The target was a DUF370 domain-containing protein from Clostridia.

Target sequence: MYLHIGRDMIVPQEEIVAIIDIDLSRKSDLTREFLQVAEVEGALQAVAKDEEPKSCIITTSKVYLSSISSATLLKRAESGKLNLF

Starting nanobody sequence (residues are numbered sequentially along each chain): DVQLVESGGGLVQPGGSLRLSCAASGRSVATSVMGWFRQAPGKAREFVVAINVLGETYDAVSLEGRFTISRDNAKNTVYLQINSLRPEDTAVYYCASSDGFFLDDYSNEGNYDYWGQGTLVTVSS

Structure prediction before any mutation:
Amino acid sequence: MYLHIGRDMIVPQEEIVAIIDIDLSRKSDLTREFLQVAEVEGALQAVAKDEEPKSCIITTSKVYLSSISSATLLKRAESGKLNLF
Amino acid sequence: DVQLVESGGGLVQPGGSLRLSCAASGRSVATSVMGWFRQAPGKAREFVVAINVLGETYDAVSLEGRFTISRDNAKNTVYLQINSLRPEDTAVYYCASSDGFFLDDYSNEGNYDYWGQGTLVTVSS
């Protein structure tokens, strides 16, 4: 139901649109421009301001920069879906 | 309060290398735009290099890639590596920071909110 994205920050999984590797933002002018617009609109937030971002979590209302890798976050989200064990 | 403190300046020979440091407090270098500017005697302050939150770097084309910015997040410090030093590189070097994650023009000193007091680099002739 919720995904932990660093520090004490959790996000409802149903609000998550995408989890992307921060390196994709470097390789894609469209992704970089999206993040710049999100910042101007006040929707961009760093989860851990003292740590280098490794992933970007896009939600319906905000965009988060997390120091947790996209691979780790995707595994956490998949584990939540399979919590019936 | 934000403070930026440059160090590592001094007298160097032409062709040498030098690494300047900028220790930050009150703001994290990991999630800030950080930049280096310089001001030669009698000249306007000019852009050298910058780095944004994504680790993307922007440098002044006229400096021919001789200037490299890097950061050490554990020490909250940015560095300026200066290679192949020339007498015209003699200047006071300033560290600068912006409140934002990105800038639309990294070379515009007006986009930087915080400044250090500078460190002098002198390249002998």
């Amino acid at each position: 139901m919720y995904l932990h994205i660093g520090r004490d920050m959790i996000v409802p999984q149903e609000e998550i649109v995408a989890i992307i590797d921060i390196d994709l933002s470097r390789k894609s002018d469209l992704t970089r421009e999206f993040l710049q617009v999100a910042e101007v609109e006040g929707a961009l937030q760093a989860v851990a301001k003292d740590e280098e971002p490794k992933s970007c979590i896009i939600t319906t209302s905000k965009v988060y920069l997390s120091s947790i890798s996209s691979a780790t976050l995707l595994k956490r989200a998949e584990s939540g879906k399979l919590n019936l064990f | 309060d934000v403070q930026l403190v440059e160090s590592g300046g001094g007298l160097v020979q032409p062709g040498g290398s030098l690494r300047l440091s900028c220790a930050a407090s009150g703001r994290s270098v990991a999630t800030s735009v950080m930049g280096w500017f310089r001001q030669a005697p009698g000249k306007a302050r000019e852009f050298v290099v910058a780095i944004n939150v994504l680790g993307e770097t922007y440098d002044a084309v006229s400096l021919e890639g001789r200037f490299t910015i890097s950061r050490d997040n554990a020490k909250n410090t940015v560095y300026l590596q200066i290679n192949s030093l020339r007498p015209e590189d003699t200047a006071v070097y300033y560290c600068a920071s912006s409140d934002g994650f990105f800038l639309d023009d990294y070379s515009n000193e007006g986009n930087y909110d915080y400044w250090g007091q500078g460190t002098l680099v002198t390249v002998s002739s």

All structures and effects on binding described here were computational predictions, not experimental measurements.

The first variant combined E56Q, G100T, F101L and L103V, and scored far below the starting design, which remained the baseline. In the starting nanobody, E56 in CDR2 formed a salt bridge with target R32, and F101 in CDR3 lay against target E39, L44 and A46. Binder G100 and L103 only grazed the target. Losing the charge or the aromatic ring could have been costly, but the variant could not be placed reliably and no single cause could be identified.

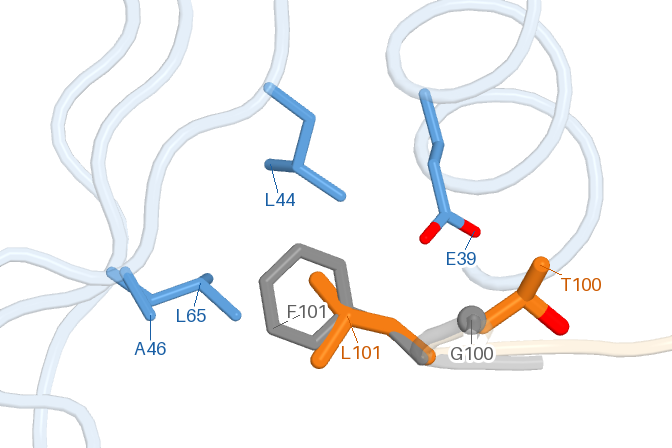
F101L and G100T near target E39, L44, A46 and L65, with old side chains in gray, new ones in orange and target residues in blue. Throughout, dashed lines are the polar contacts of just the one model drawn; the description keeps to bonds found in a majority of the models.

T31D, in CDR1, scored far below the baseline. Binder T31 had hydrogen-bonded to the backbone of target K49 and touched K49 and P53. No dependable binding mode emerged with aspartate, whose charge may have been unwelcome beside a target loop carrying D50, E51 and E52.

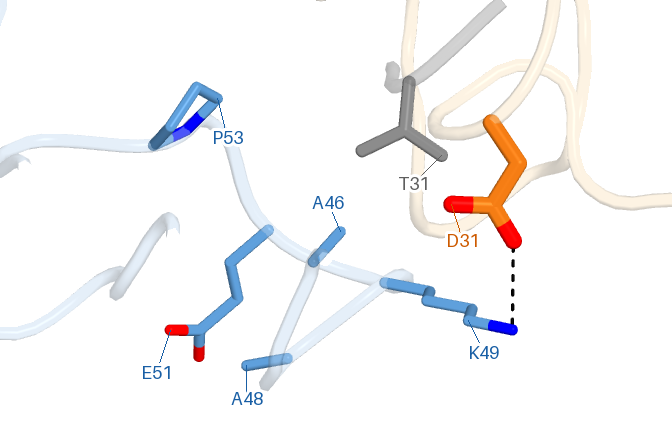
T31D with target A46, A48, K49, E51 and P53.

With L54K in CDR2, the score fell far below the baseline. The leucine had rested against target I22, S25 and L35, and the variant's position on the target was uncertain. Lysine probably suited this largely nonpolar patch poorly, particularly with target R26 nearby.

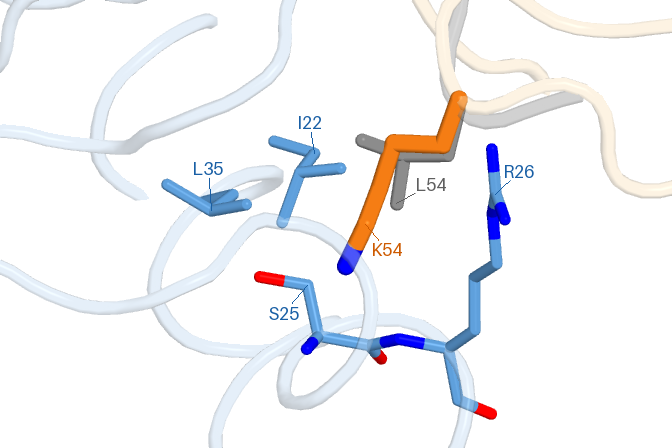
L54K overlaid on the baseline pose, with target I22, S25, R26 and L35.

Together, S28D, T31D, Y58L and F102P scored far below the baseline. Binder S28 and T31 had both hydrogen-bonded to the target K49 backbone, Y58 had brushed target R32, and F102 had contacted target L35 and Q36 while making a backbone hydrogen bond to E39. No reliable complex was obtained. Because T31D alone had been strongly unfavorable, little could be learned about the other three substitutions.

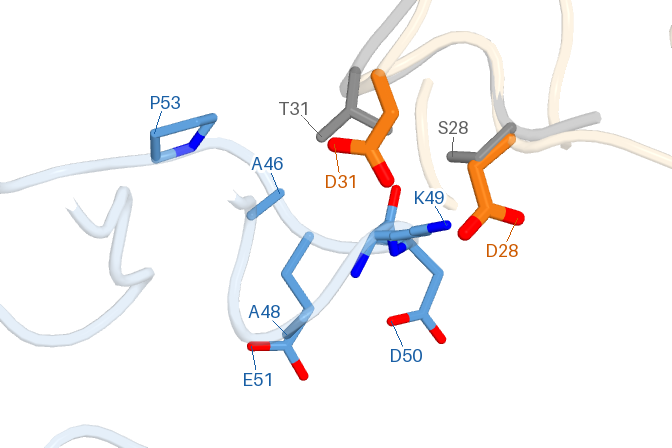
T31D and S28D overlaid on the baseline pose, beside target K49, D50, E51 and P53.

L54W scored far below the baseline. Tryptophan preserved the hydrophobic character of the position, yet the variant could not be docked with confidence. The space beside target I22 and L35 may have been too small for its double ring.

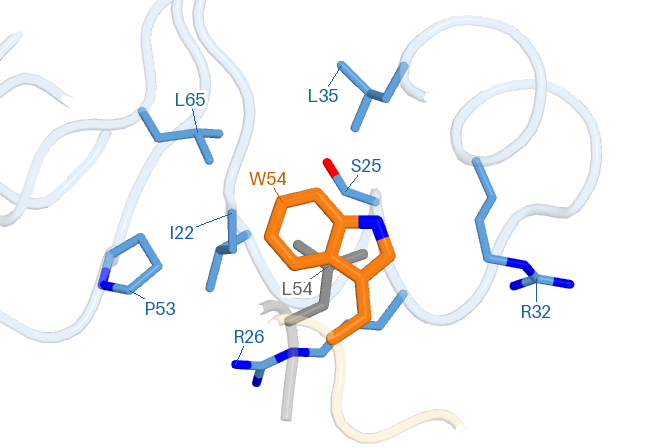
L54W among target I22, S25, R26, L35 and L65.

The CDR3 substitution F102Y gave a score far below the baseline and left the binding mode unresolved. Phenylalanine had leaned on helical target residues L35 and Q36. The added hydroxyl may have crowded this surface or been buried without a hydrogen-bonding partner.

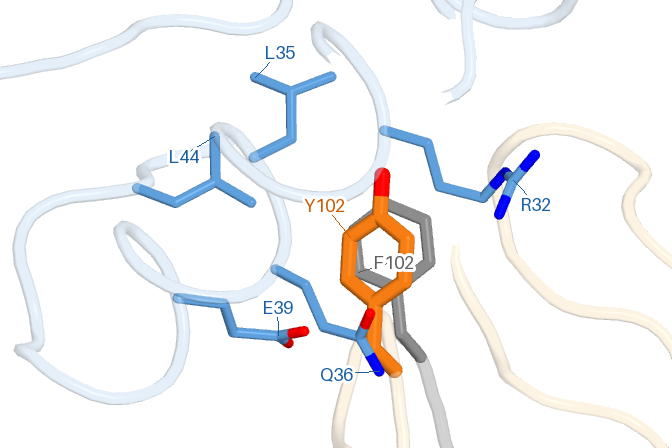
F102Y with target R32, L35, Q36 and E39.

A30G, in CDR1, scored below the baseline. The alanine had touched target E51, and the glycine variant had no well-defined placement. Removing the methyl group presumably sacrificed that contact and may have made the loop more flexible.

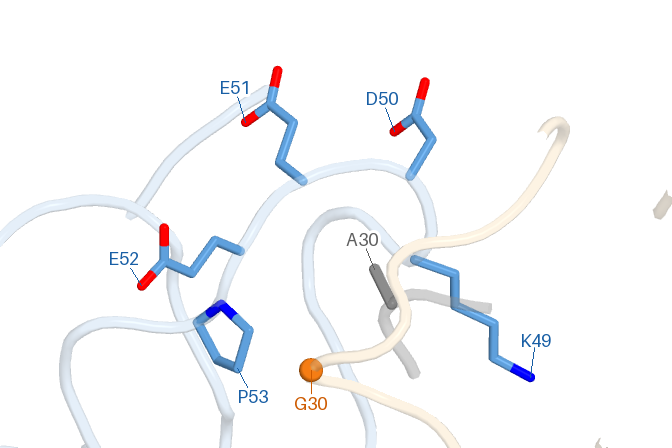
A30G beside target K49, D50, E51, E52 and P53.

The combination of A30V, T31S, G55R and G100R scored above the baseline. Binder V30 reached target D50 and E52 in addition to E51, while S31 kept the hydrogen bond to the target K49 backbone. In CDR2, R55 formed a salt bridge with target E52, although it also approached the positively charged target R26. Framework residue R71 gained a salt bridge to the same glutamate, whereas binder R100 only skimmed target E39 and V40. Contacts of binder V53 with target L65 and of binder L54 with target L35 were lost. Better shape and charge matching with the acidic loop was a plausible explanation, though no one substitution could be credited. All four entered the new baseline.

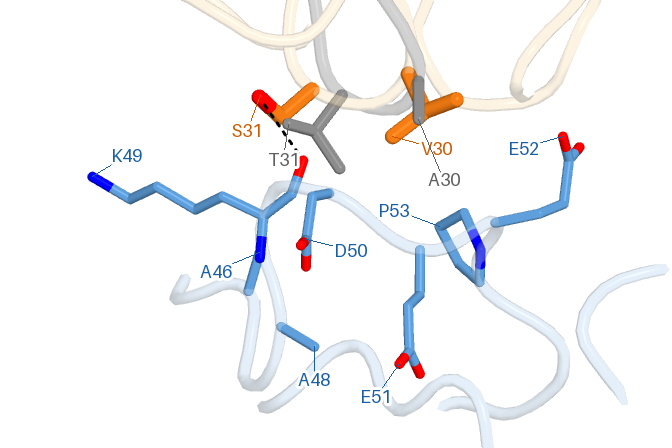
A30V and T31S with target K49, D50, E51, E52 and P53.

F102L scored above this baseline and was carried forward. Leucine retained the contacts with target L35 and Q36 and the backbone hydrogen bond to E39. Elsewhere, binder L54 regained target L35, R100 formed a salt bridge with target E39, and F101 reached target Q45, while S28 lost contact with target D50. The smaller side chain may have let CDR3 settle closer to the helix, consistent with the poor result for the larger tyrosine.

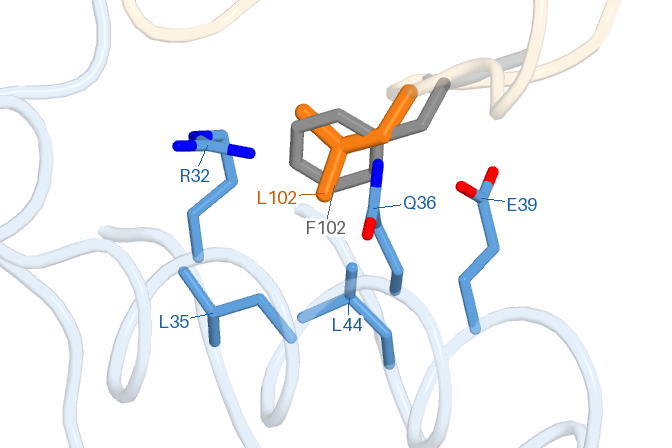
F102L with target R32, L35, Q36 and E39.

V33A, in CDR1, scored about level with the baseline and was not retained. Neither valine nor alanine contacted the target consistently. The salt bridge between binder R100 and target E39 disappeared, suggesting that it contributed little by itself.

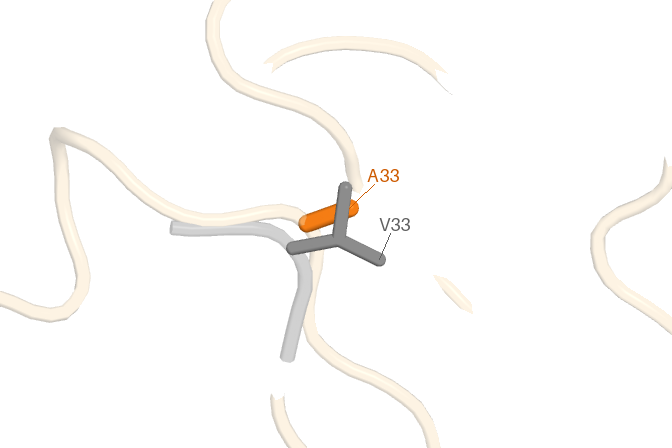
V33A, with no target residue close enough to be drawn.

For F101G, the score was far below the baseline. The backbone hydrogen bond to target E39 survived, but the ring's contacts with target E39, L44, Q45, A46 and L65 were gone. Binder V53 exchanged target P53 for L65. Covering this mostly hydrophobic strand surface appeared to be a major source of predicted binding strength.

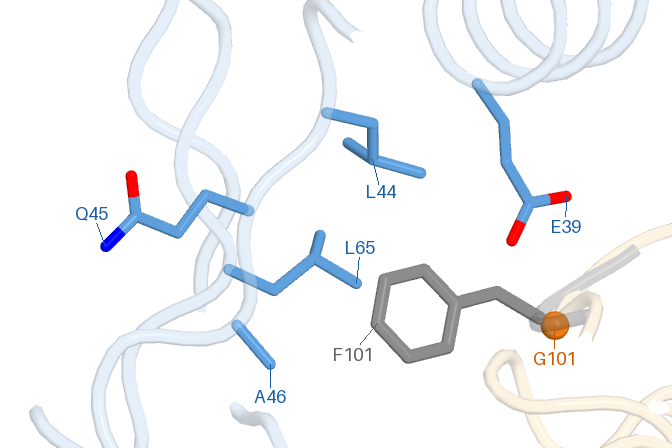
F101G with target E39, L44, Q45, A46 and L65.

A variant carrying L54Y, R55N, Y58R and F101N scored far below the baseline. It replaced the hydrophobic contacts of binder L54 and F101, removed the charge that paired R55 with target D23 and E52, and put an arginine at position 58, near target R32. Any of these could have contributed, and the modelled complex was too uncertain to distinguish them.

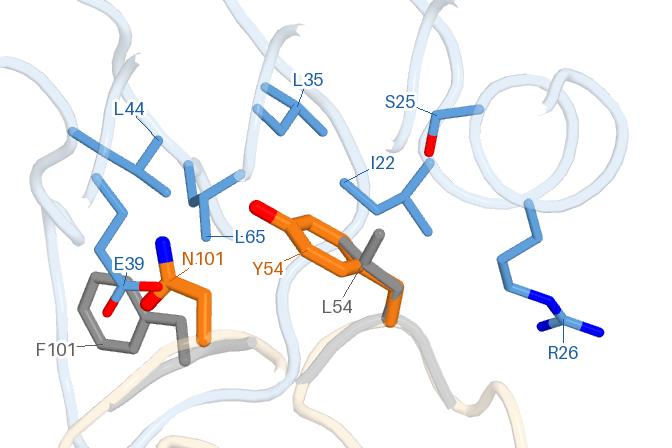
F101N and L54Y overlaid on the baseline pose, with target I22, R26, L35, E39, L44 and L65.

S31T, R55G, D99R and R100G jointly scored below the baseline. Threonine made the same contacts with target K49 as serine, and binder position 99 had no persistent target contact with either residue. The two glycines gave up the salt bridges from binder R55 to target D23 and E52 and from binder R100 to target E39. These losses were the likeliest cause, although their effects were not isolated.

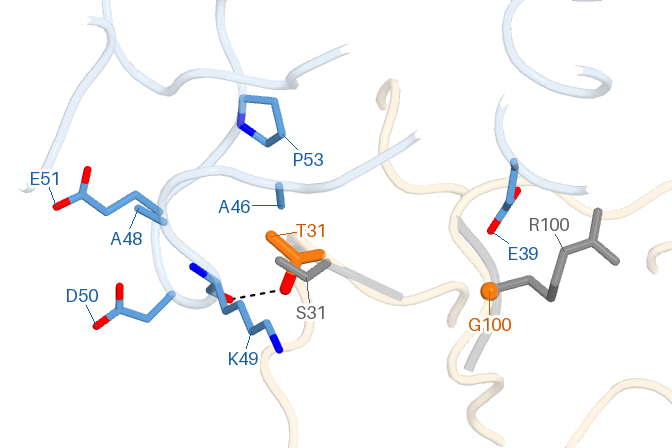
S31T and R100G with target E39, A48, K49, D50 and E51.

On its own, L54Y scored far below the baseline. Tyrosine kept the leucine's contacts with target I22, R26 and L35 and added L65. However, binder S28 lost its hydrogen bond to the target K49 backbone, and framework N73 switched its hydrogen bond from the target D50 backbone to E52. As with tryptophan, the ring may have been too bulky, here disturbing the fit at the acidic loop.

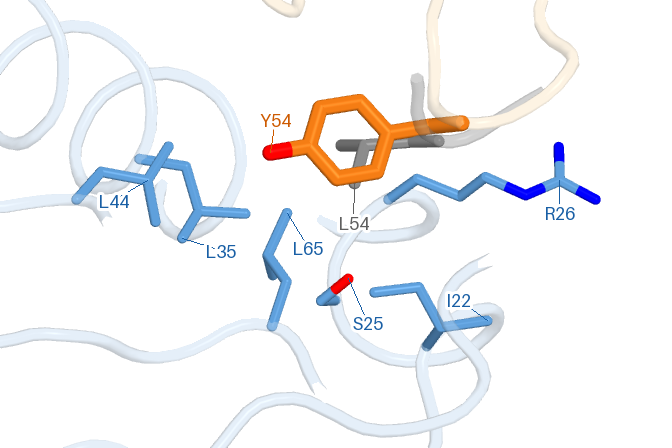
L54Y among target I22, S25, R26, L35, L44 and L65.

E56Y scored above the baseline and replaced it. Glutamate had touched target R26 and R32 and formed a salt bridge with R32. Tyrosine contacted both arginines and hydrogen-bonded to R32 instead. An aromatic ring can lie favorably against arginine, which may have outweighed the loss of an ion pair. Binder S28 and V53 also regained target D50 and L65, respectively, although binder L54 lost its backbone hydrogen bond to target R26 and binder R27 moved near the similarly charged target K49.

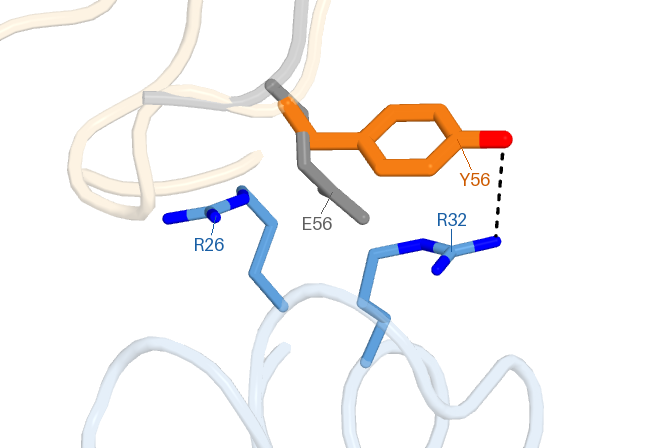
E56Y with target R26 and R32.

When V53I, R55T, Y58H and R100L were combined, the score was far below the baseline. Binder V53 had touched target L65, Y58 had grazed target R32, and the two arginines had paired with target D23, E52 and E39. No trustworthy pose was found. Removing both positive charges was again a possible cause, but the other two substitutions could also have contributed.

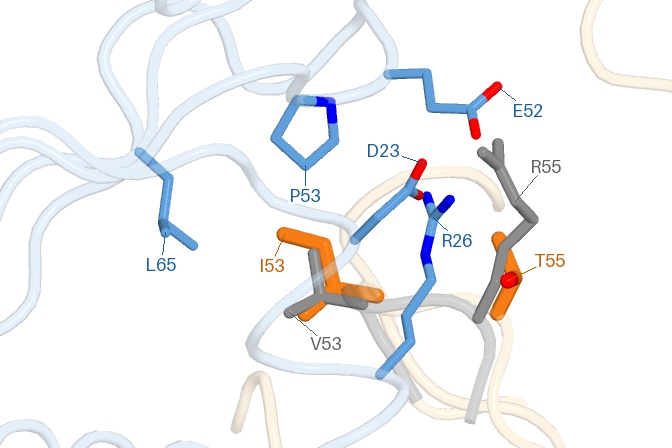
R55T and V53I with target D23, R26, E52, P53 and L65.

V30M scored far below the baseline. Methionine added target D50 to the valine's contacts with E51 and E52, but binder S31 lost its hydrogen bond to the target K49 backbone and S28 lost contact with target D50. New contacts made by binder V53 and L54 evidently did not compensate. The longer side chain may have shifted CDR1 out of position. Taken with A30G, this suggested a need for a small side chain, but more than glycine offers.

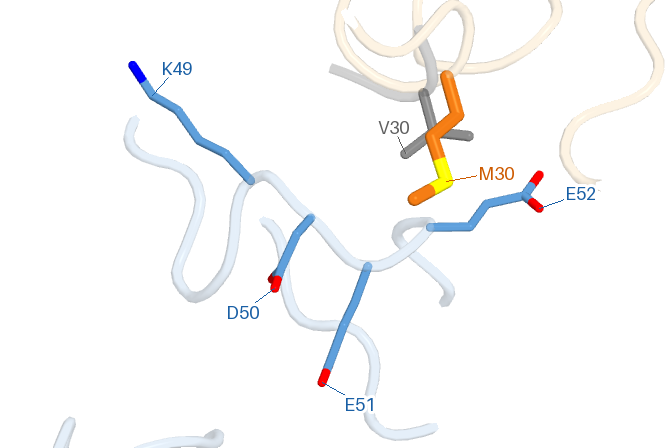
V30M beside target K49, D50, E51 and E52.

Y56F produced a score far below the baseline. Phenylalanine still lay against target R26 and R32 and also reached S25, but it could not hydrogen-bond to R32. Binder L54 lost target I22 and L35 and moved toward L65. Since glutamate and tyrosine both made polar contacts with target R32, that link may have helped keep CDR2 aligned.

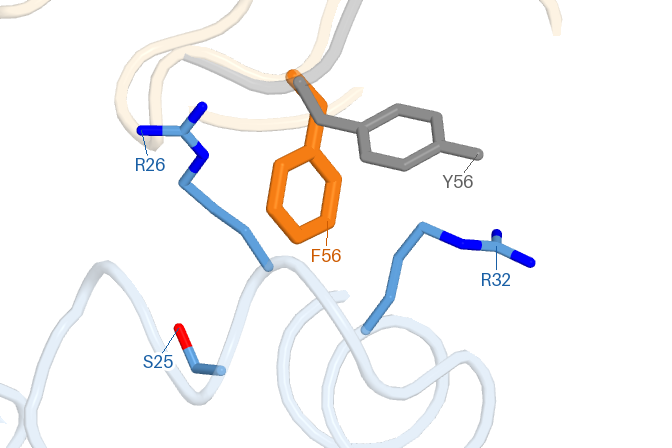
Y56F with target S25, R26 and R32.

The best design overall was the E56Y variant, which carried A30V, T31S, G55R, E56Y, G100R and F102L. It scored far above the starting nanobody, and its interface was predicted with confidence.

Final nanobody sequence: DVQLVESGGGLVQPGGSLRLSCAASGRSVVSSVMGWFRQAPGKAREFVVAINVLRYTYDAVSLEGRFTISRDNAKNTVYLQINSLRPEDTAVYYCASSDRFLLDDYSNEGNYDYWGQGTLVTVSS

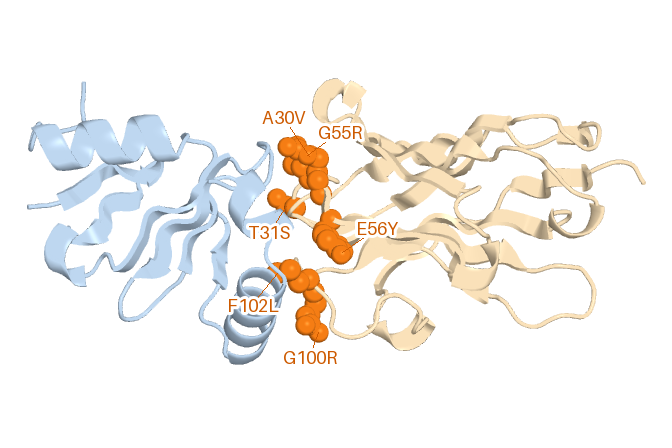
The final complex, with the target in pale blue, the binder in pale orange and side chains that differ from the start as orange spheres.

The predictions favored a binder with closely fitted hydrophobic side chains: F101 over target L44, Q45 and A46, L102 against target L35 and Q36, and L54 against target I22 and L35. At target R26 and R32, they favored tyrosine at binder position 56, offering both a ring and a hydrogen bond. The target's K49–E52 loop was best served by a compact residue at binder position 30 and small hydroxyl-bearing residues at 28 and 31. Arginines at binder positions 55 and 100 complemented target D23, E52 and E39, although they were assessed only in combination with other changes. The predictions disfavored lysine or large aromatics at binder position 54, aspartate at 31, glycine or methionine at 30, tyrosine at 102, and loss of either the ring at 101 or the hydroxyl at 56.